Biochemist: The target is an immunity protein 40 domain-containing protein from Campylobacter, and the binder is an antibody Fv.

Target: MNERNNFILIEELFFKNLNEIAYNYENVIKKIKVLELKGFVILGGDVIKYDGDTVKYTYDNWYFNPDEYSYDILKYSAQKAIDYIEKYNEIDKDCFYSLCVEKL

Starting design: VH: QVQLVQSGAEVKKPGSSVKVSCKASGYIFNAFSISWVRQAPGQGLEWIGGIRPYSGSTNYNAKFQGRVTITVDKSTTTAYMELSSLRSEDTAVYFCARGLGNIPHYDMDVWGQGTTVTVSS VL: DIQMTQSPSSLSASVGDRVTITCKASQSISGYLAWYQQKPGKAPKFLIYAASKLQSGVPDRFSGSGSGTDFTLTISSLQPEDFATYFCQQNYDNTLTFGQGTKLEIK

Predicted complex (target, then binder):
Amino acid sequence: MNERNNFILIEELFFKNLNEIAYNYENVIKKIKVLELKGFVILGGDVIKYDGDTVKYTYDNWYFNPDEYSYDILKYSAQKAIDYIEKYNEIDKDCFYSLCVEKL
Amino acid sequence: QVQLVQSGAEVKKPGSSVKVSCKASGYIFNAFSISWVRQAPGQGLEWIGGIRPYSGSTNYNAKFQGRVTITVDKSTTTAYMELSSLRSEDTAVYFCARGLGNIPHYDMDVWGQGTTVTVSS
Amino acid sequence: DIQMTQSPSSLSASVGDRVTITCKASQSISGYLAWYQQKPGKAPKFLIYAASKLQSGVPDRFSGSGSGTDFTLTISSLQPEDFATYFCQQNYDNTLTFGQGTKLEIK
């Protein structure tokens, strides 16, 4: 399939009635770096698949508890997210990632 | 300790509304969805809908669409379910439950104690 | 909506027995099937997700299998605390539906 078309359709994957965005691997990494620079903590995310019409679960996710840290919270939350997603992408390259964030 | 604590039992007349609360503690509230499930006396489980607390996005069972509203208050880590135009067949125990992730129709790993709602004339 | 039909509706068994409960979907749900245990007056307890994956803290005498339309919950050696009602639940589409339940009683 044309990667440009998959990128467009998938980068802004919209859960019906949910107003949610999920990113492919390359774009979620970029988004996490931008969010860190803008002062956001990455609280967690879900790994999902998209079969052309519906979002399907993988039952895999990660989360980060900022209360367990006393310094460099933004850096550690972004690093945990990137490390999780990179490891997951090594196993399955066709996944999408949603994010949940909070501004400090 | 992850915990969901619900408001107390309610007795309602047909045609009225009920609003049940679900106070969450022991985890990052915005990172997990909340679902509502009911169980009529002697009956099985029925999913009402769910909410993603982070965004406020909801997903409702079509059976309840138009009669149910699910909301959250992030500052108190509390979810609410309001069911309107009550009928006798709405008599049930109403549970809130935490989803496995952020999507509002996930499987549910932690459940509240349940709230009995009785609809009678 | 995807209908979930459990069999049997109830059964009697003794401690130590192997018990099998089935769940049938009205259409393929791939492996998007969860199992719950519920005791009287209590909230459901999450047992199995993705058809066969045990939730943390669930004893390994519980196992799940199946894909497509036909799913099975097995308890390999029944314990006194396992007498309860069991529900399957699909999450294949955007509307979760449960089976009607299977009541497991002491013989």

How does the antibody sit?

Structural biologist: CDR-H1 lies against target L43 and Y63, and CDR-H2 meets target E20, C100 and V101. CDR-H3 and the light chain gather around target Y57 and Y59. Numbering is sequential along each chain. Nothing here comes from an assay: structures and binding effects are all computed.

Biochemist: What's the likely effect of the first step, heavy-chain Y54E/Y106Q with light-chain A50W?

Structural biologist: A large predicted loss in binding. Originally, heavy-chain Y54 rests on target C100 and V101, heavy-chain Y106 on target Y57 and Y59, and light-chain A50 on target Y59. The variant has no reliable pose, and no single substitution can be blamed.

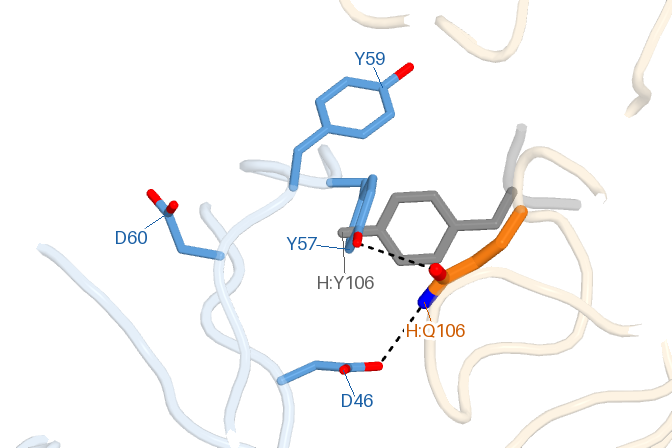
Heavy-chain Y106Q near target Y57 and Y59, with the old side chain gray, the new orange and target residues blue. In every panel, a dashed line is a polar contact in that particular model; some don't hold up in repeat predictions, and the text doesn't count them.

Biochemist: Can I order heavy-chain S55R/G101Y with light-chain N91M without losing binding?

Structural biologist: No, predicted binding drops. Heavy-chain S55 and light-chain N91 hydrogen-bond to target E20 and Y59 respectively, while heavy-chain G101 grazes target D46 and N61. Larger replacements may crowd these sites, but their placement is uncertain.

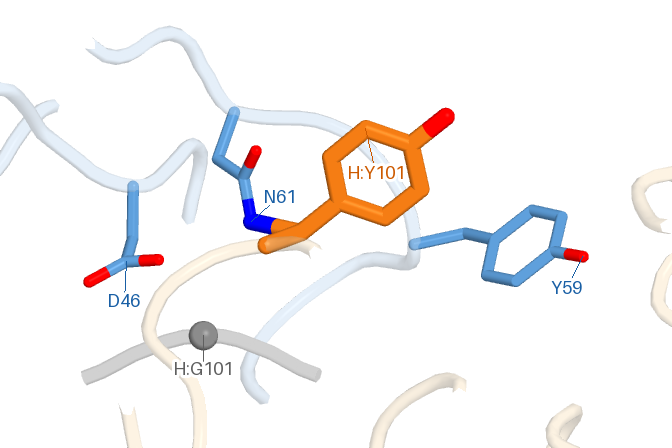
Heavy-chain G101Y near target D46, Y59 and N61.

Biochemist: Does heavy-chain R52K/Y54W with light-chain Y32W bind better?

Structural biologist: No, it is predicted to bind far worse. Heavy-chain R52 normally forms a salt bridge with target E20, and both tyrosines lie against the target. Keeping charge and aromaticity is apparently insufficient, though there is no dependable structure to show why.

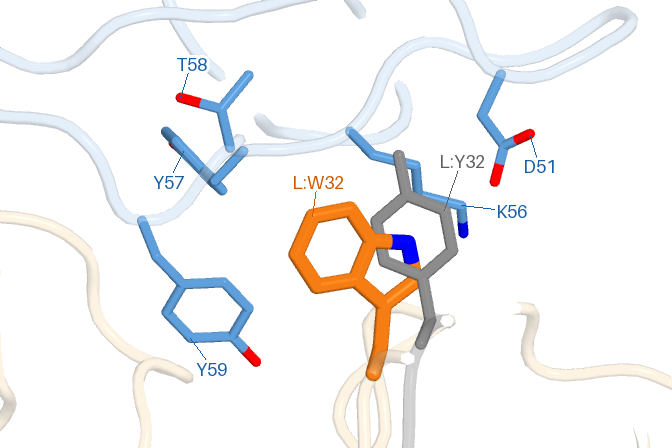
Light-chain Y32W near target K56, Y57 and Y59.

Biochemist: Does heavy-chain S55V/S57A/L100P make it stick better?

Structural biologist: No, modelled binding worsens. Both serines give up hydrogen bonds to target E20. Proline loses the leucine's packing against target Y59 and its backbone bond to target N61. Any of these could contribute.

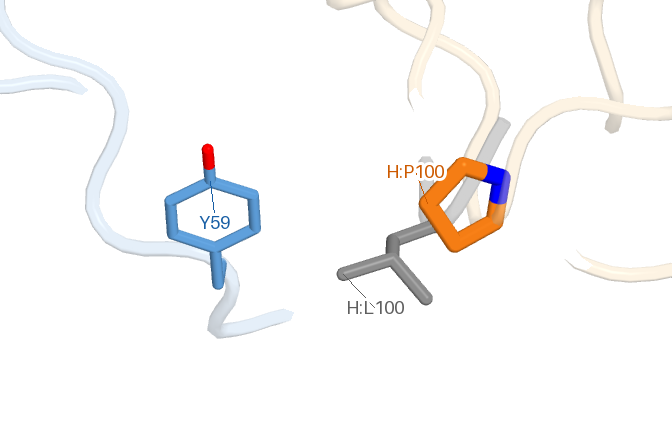
Heavy-chain L100P beside target Y59.

Biochemist: Should heavy-chain A31V be considered a downgrade?

Structural biologist: No, a predicted upgrade, and it becomes the incumbent, the design later steps build on. Alanine only brushes target C100, whereas valine packs against target L43. That hydrophobic contact seems to outweigh a lost hydrogen bond from heavy-chain R52 to the target L99 backbone.

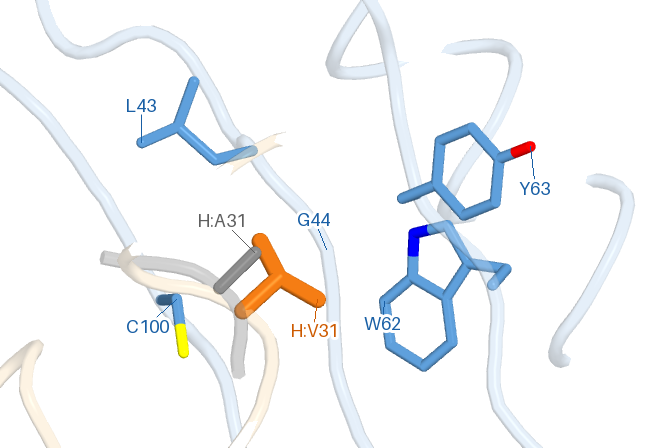
Heavy-chain A31V near target L43, Y63 and C100.

Biochemist: What should I expect from heavy-chain F32V/G101P/P104A?

Structural biologist: A large computed loss. The phenylalanine's contact with target Y63 disappears, the antibody shifts, and CDR-H3 loses hydrogen bonds to target D46, Y57 and N61. The new proline and alanine meet target Y63 and Y57 respectively, apparently without compensating.

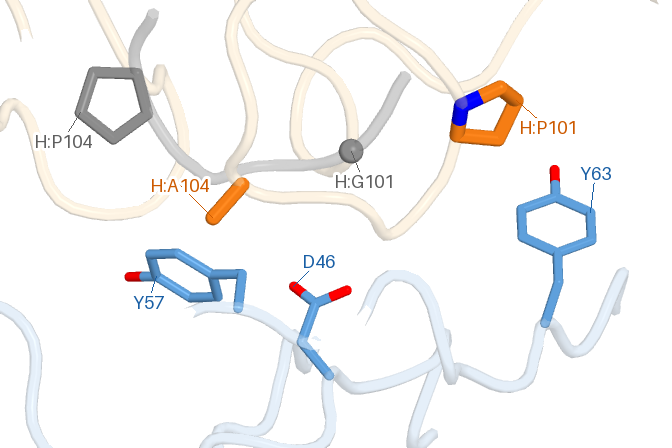
Heavy-chain P104A and G101P near target D46, Y57 and Y63, with the old binder overlaid on the new pose.

Biochemist: Is heavy-chain V31A/R52L with light-chain N91T safe to order?

Structural biologist: No, binding is expected to fall sharply. This replaces the valine against target L43, the arginine paired with target E20 and the asparagine bonded to target Y59. The new contacts cannot be assigned with confidence.

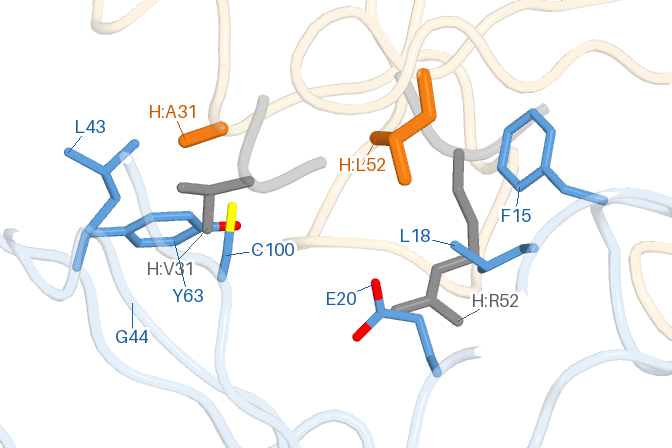
Heavy-chain V31A and R52L near target E20, L43 and C100.

Biochemist: Does light-chain Y32P improve binding?

Structural biologist: No, predicted binding is weaker. Tyrosine spans target K56, Y57 and Y59 and hydrogen-bonds to the target Y57 backbone. Proline keeps only the packing against target Y57, and light-chain N91 also loses its bond to target Y59. The reduced coverage plausibly explains the drop.

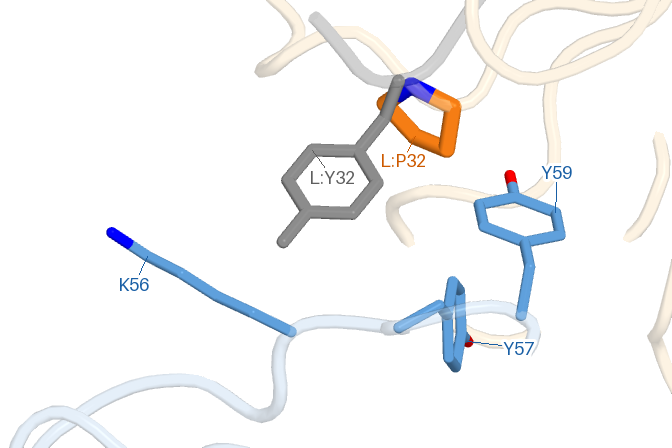
Light-chain Y32P near target K56, Y57 and Y59.

Biochemist: Would heavy-chain S57M/N102P/D107K hold the target more tightly?

Structural biologist: No, modelled binding is far worse, with no trustworthy pose. The serine and aspartate make only glancing contacts, but heavy-chain N102 touches target C100 and bonds through its backbone to target D46. Proline lacks an amide hydrogen, making it one suspect among the three.

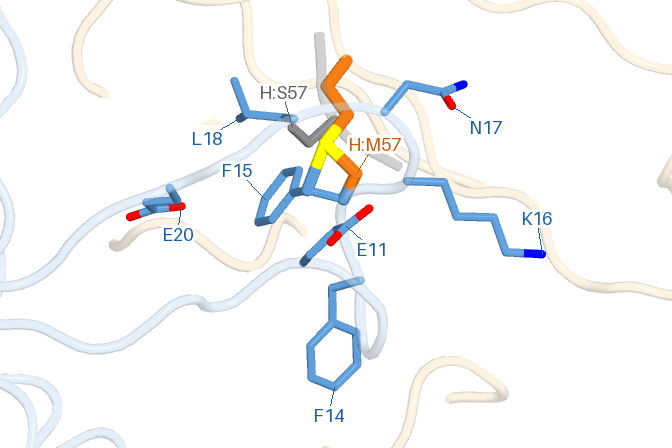
Heavy-chain S57M near target N17, L18 and E20.

Biochemist: Is heavy-chain Y106N a downgrade from the incumbent?

Structural biologist: Yes, a large predicted downgrade. Tyrosine packs against target Y57 and Y59 and hydrogen-bonds to the latter's backbone. Asparagine scarcely reaches target Y59, and neighbouring heavy-chain H105 lets go of target Y57. The long aromatic side chain seems to support this whole patch.

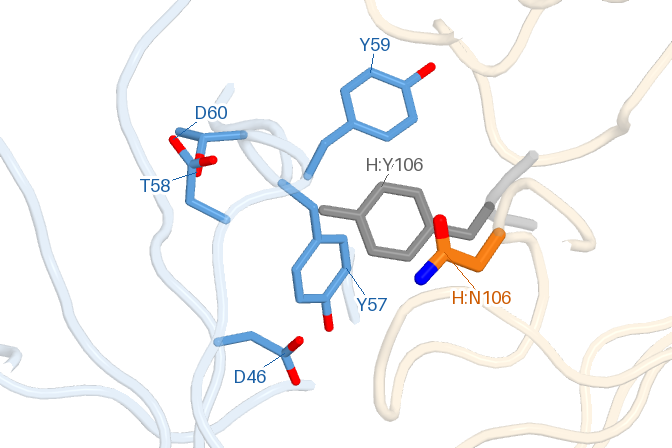
Heavy-chain Y106N near target Y57, Y59 and D60.

Biochemist: What's the likely effect of light-chain Y32F?

Structural biologist: A large loss in predicted binding. The ring still covers target K56, Y57 and Y59, but the bond to the target Y57 backbone goes, suggesting that the hydroxyl matters. The contacts don't explain why proline, which also lacks it, costs less.

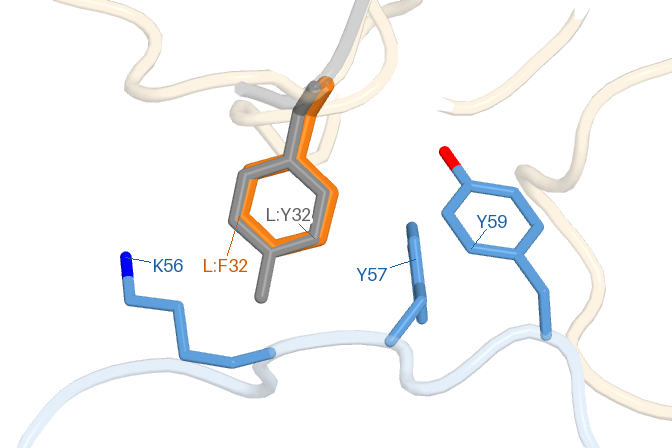
Light-chain Y32F near target K56, Y57 and Y59.

Biochemist: Can I order heavy-chain L100Y without worrying?

Structural biologist: No, binding is expected to drop. Tyrosine retains leucine's packing against target Y59 and the backbone bond to target N61, and nearby residues even gain contacts. The contacts leave this loss unexplained.

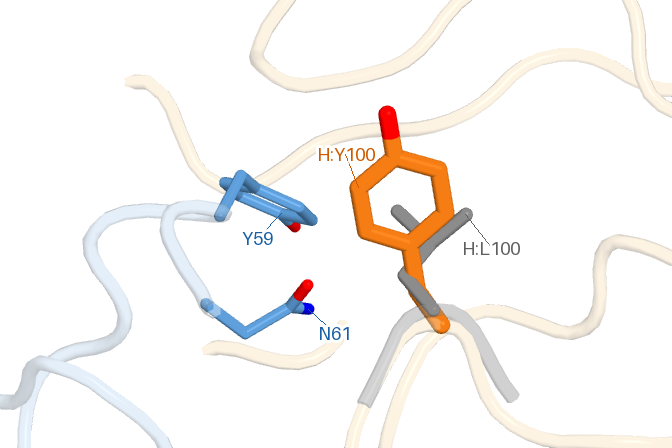
Heavy-chain L100Y near target Y59 and N61.

Biochemist: Does heavy-chain N30S/S57N with light-chain N91S bind better?

Structural biologist: Yes, predicted binding rises, and all three join heavy-chain V31 in the incumbent. Heavy-chain position 30 stays peripheral, while heavy-chain N57 replaces glancing contacts with packing and a hydrogen bond at target N19. Light-chain S91 bonds to target Y57, where asparagine bonds to target Y59. The light chain also gains bonds to target K56 and N17, although heavy-chain H105 releases target Y57. This step alone cannot divide the credit.

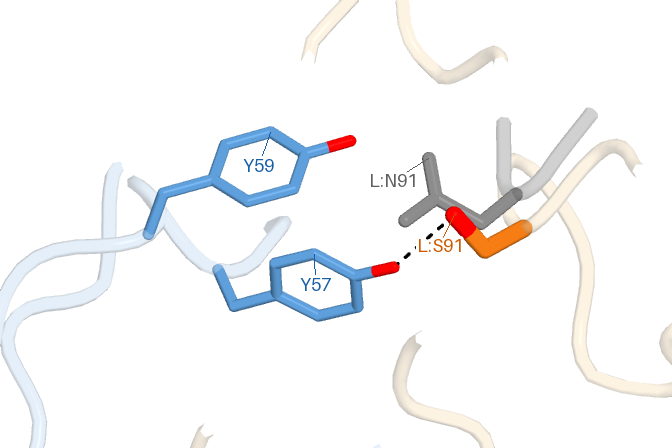
Light-chain N91S near target Y57 and Y59.

Biochemist: Does heavy-chain Y106R make it stick better?

Structural biologist: No, computed binding is much worse. Arginine merely skims target Y57, giving up tyrosine's packing and its bond to target Y59. The pose moves, and bonds to target N19, K56 and Y57 break. Length apparently cannot replace the phenolic ring.

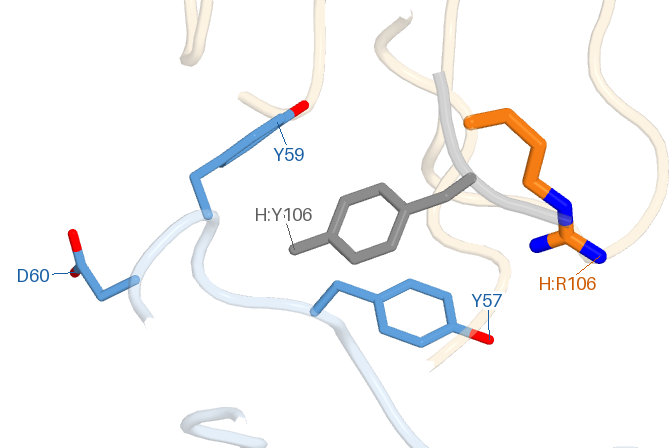
Heavy-chain Y106R near target Y57, Y59 and D60.

Biochemist: Should heavy-chain V31P/R52L with light-chain S30D count as a downgrade?

Structural biologist: Yes, a predicted downgrade. Leucine forfeits arginine's salt bridge to target E20 and its bonds to the target L18 and N19 backbone. Proline contacts target C100 instead of L43, and light-chain position 30 loses a faint contact with target D51. The missing arginine is a plausible cause, but is not isolated.

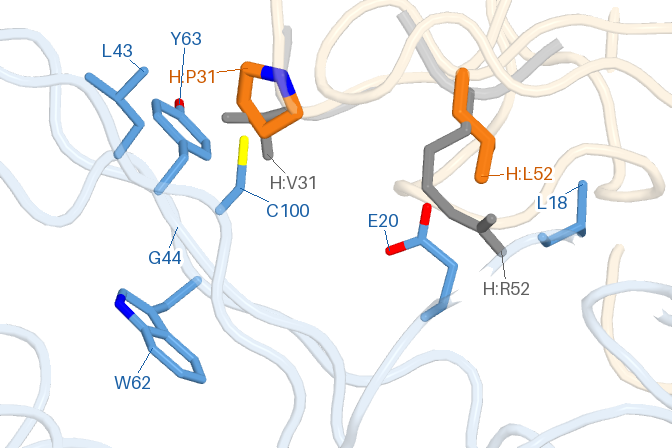
Heavy-chain V31P and R52L near target E20, L43 and C100.

Biochemist: What is heavy-chain R52G/N57H/Y106A likely to do?

Structural biologist: Cause a large loss in modelled binding. Neither glycine nor histidine holds the target L18 to E20 stretch as its predecessor does. Alanine still meets target Y57 but loses target Y59, so two separate patches probably suffer together.

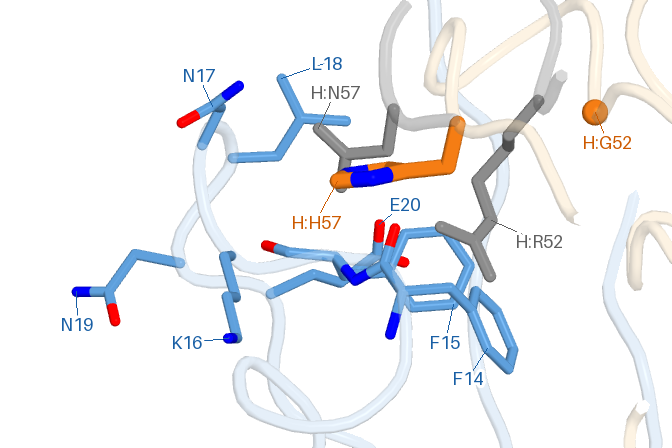
Heavy-chain N57H and R52G near target L18, N19 and E20.

Biochemist: Can I order heavy-chain N57S without losing binding?

Structural biologist: Yes, binding is predicted to hold about steady, though the incumbent keeps asparagine. Serine only brushes target N19, so asparagine's packing and hydrogen bond there seem dispensable. The earlier gain therefore probably owes more to light-chain N91S, heavy-chain N30S or both.

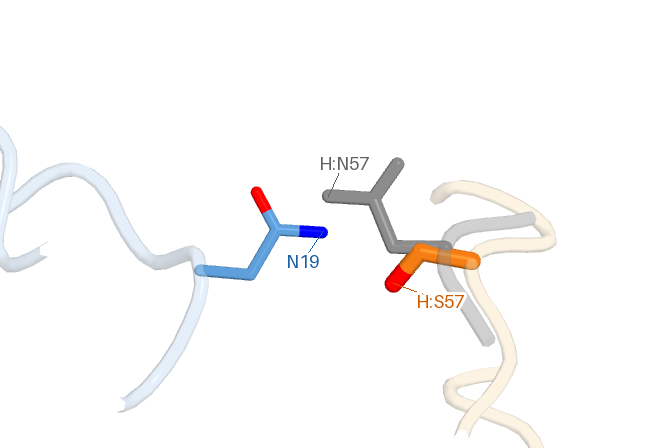
Heavy-chain N57S beside target N19.

Biochemist: Does heavy-chain I28T/V31P/H105N improve binding?

Structural biologist: No, it is predicted to bind worse. Threonine keeps target L43 and bonds to the target F64 backbone, but loses isoleucine's packing across target Y63 to N65. Proline trades target L43 for C100, and asparagine gives up histidine's contact with target L18. Reduced packing may be responsible, along with lost bonds to target N17 and N19.

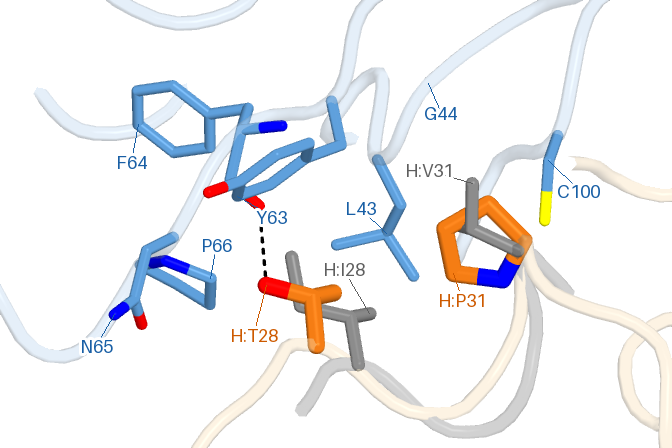
Heavy-chain I28T and V31P near target L43, Y63, F64 and C100.

Biochemist: Which design ranks highest overall?

Structural biologist: The one carrying heavy-chain N30S/A31V/S57N and light-chain N91S. Its predicted binding is far better than the starting design's, and its interface is modelled with confidence.

Final design: VH: QVQLVQSGAEVKKPGSSVKVSCKASGYIFSVFSISWVRQAPGQGLEWIGGIRPYSGNTNYNAKFQGRVTITVDKSTTTAYMELSSLRSEDTAVYFCARGLGNIPHYDMDVWGQGTTVTVSS VL: DIQMTQSPSSLSASVGDRVTITCKASQSISGYLAWYQQKPGKAPKFLIYAASKLQSGVPDRFSGSGSGTDFTLTISSLQPEDFATYFCQQSYDNTLTFGQGTKLEIK

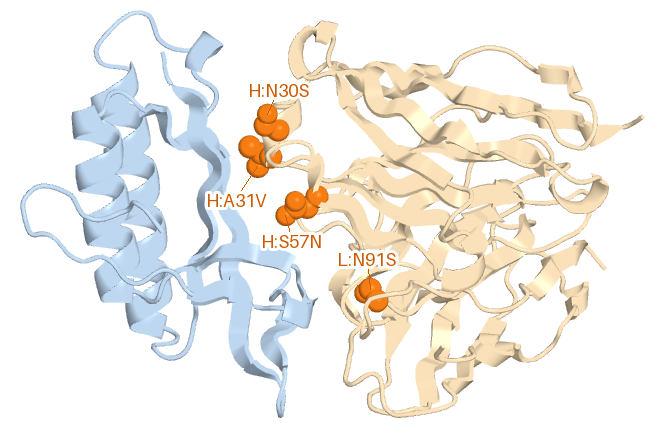
The final complex, with the target pale blue, the binder pale orange and side chains that differ from the start as orange spheres.

Biochemist: What does this target want from a binder?

Structural biologist: The predictions most clearly favor tyrosines at heavy-chain 106 and light-chain 32, where they combine packing around target Y57 and Y59 with hydrogen bonds to the target backbone. They also prefer valine to alanine at heavy-chain 31, against target L43, and leucine to tyrosine at heavy-chain 100.

Less directly, the combined substitutions support arginine at heavy-chain 52 opposite target E20, hydrophobic heavy-chain I28 and F32 around target Y63, heavy-chain Y54 over target C100 and V101, and possibly a small polar serine at light-chain 91. Heavy-chain 57 accepts serine or asparagine.

The predictions argue against introducing proline into these contact loops, since every variant that does so ranks lower, though usually alongside other substitutions. They also warn against assuming that a similar side chain is safe: at light-chain 32, removing just the hydroxyl is costly.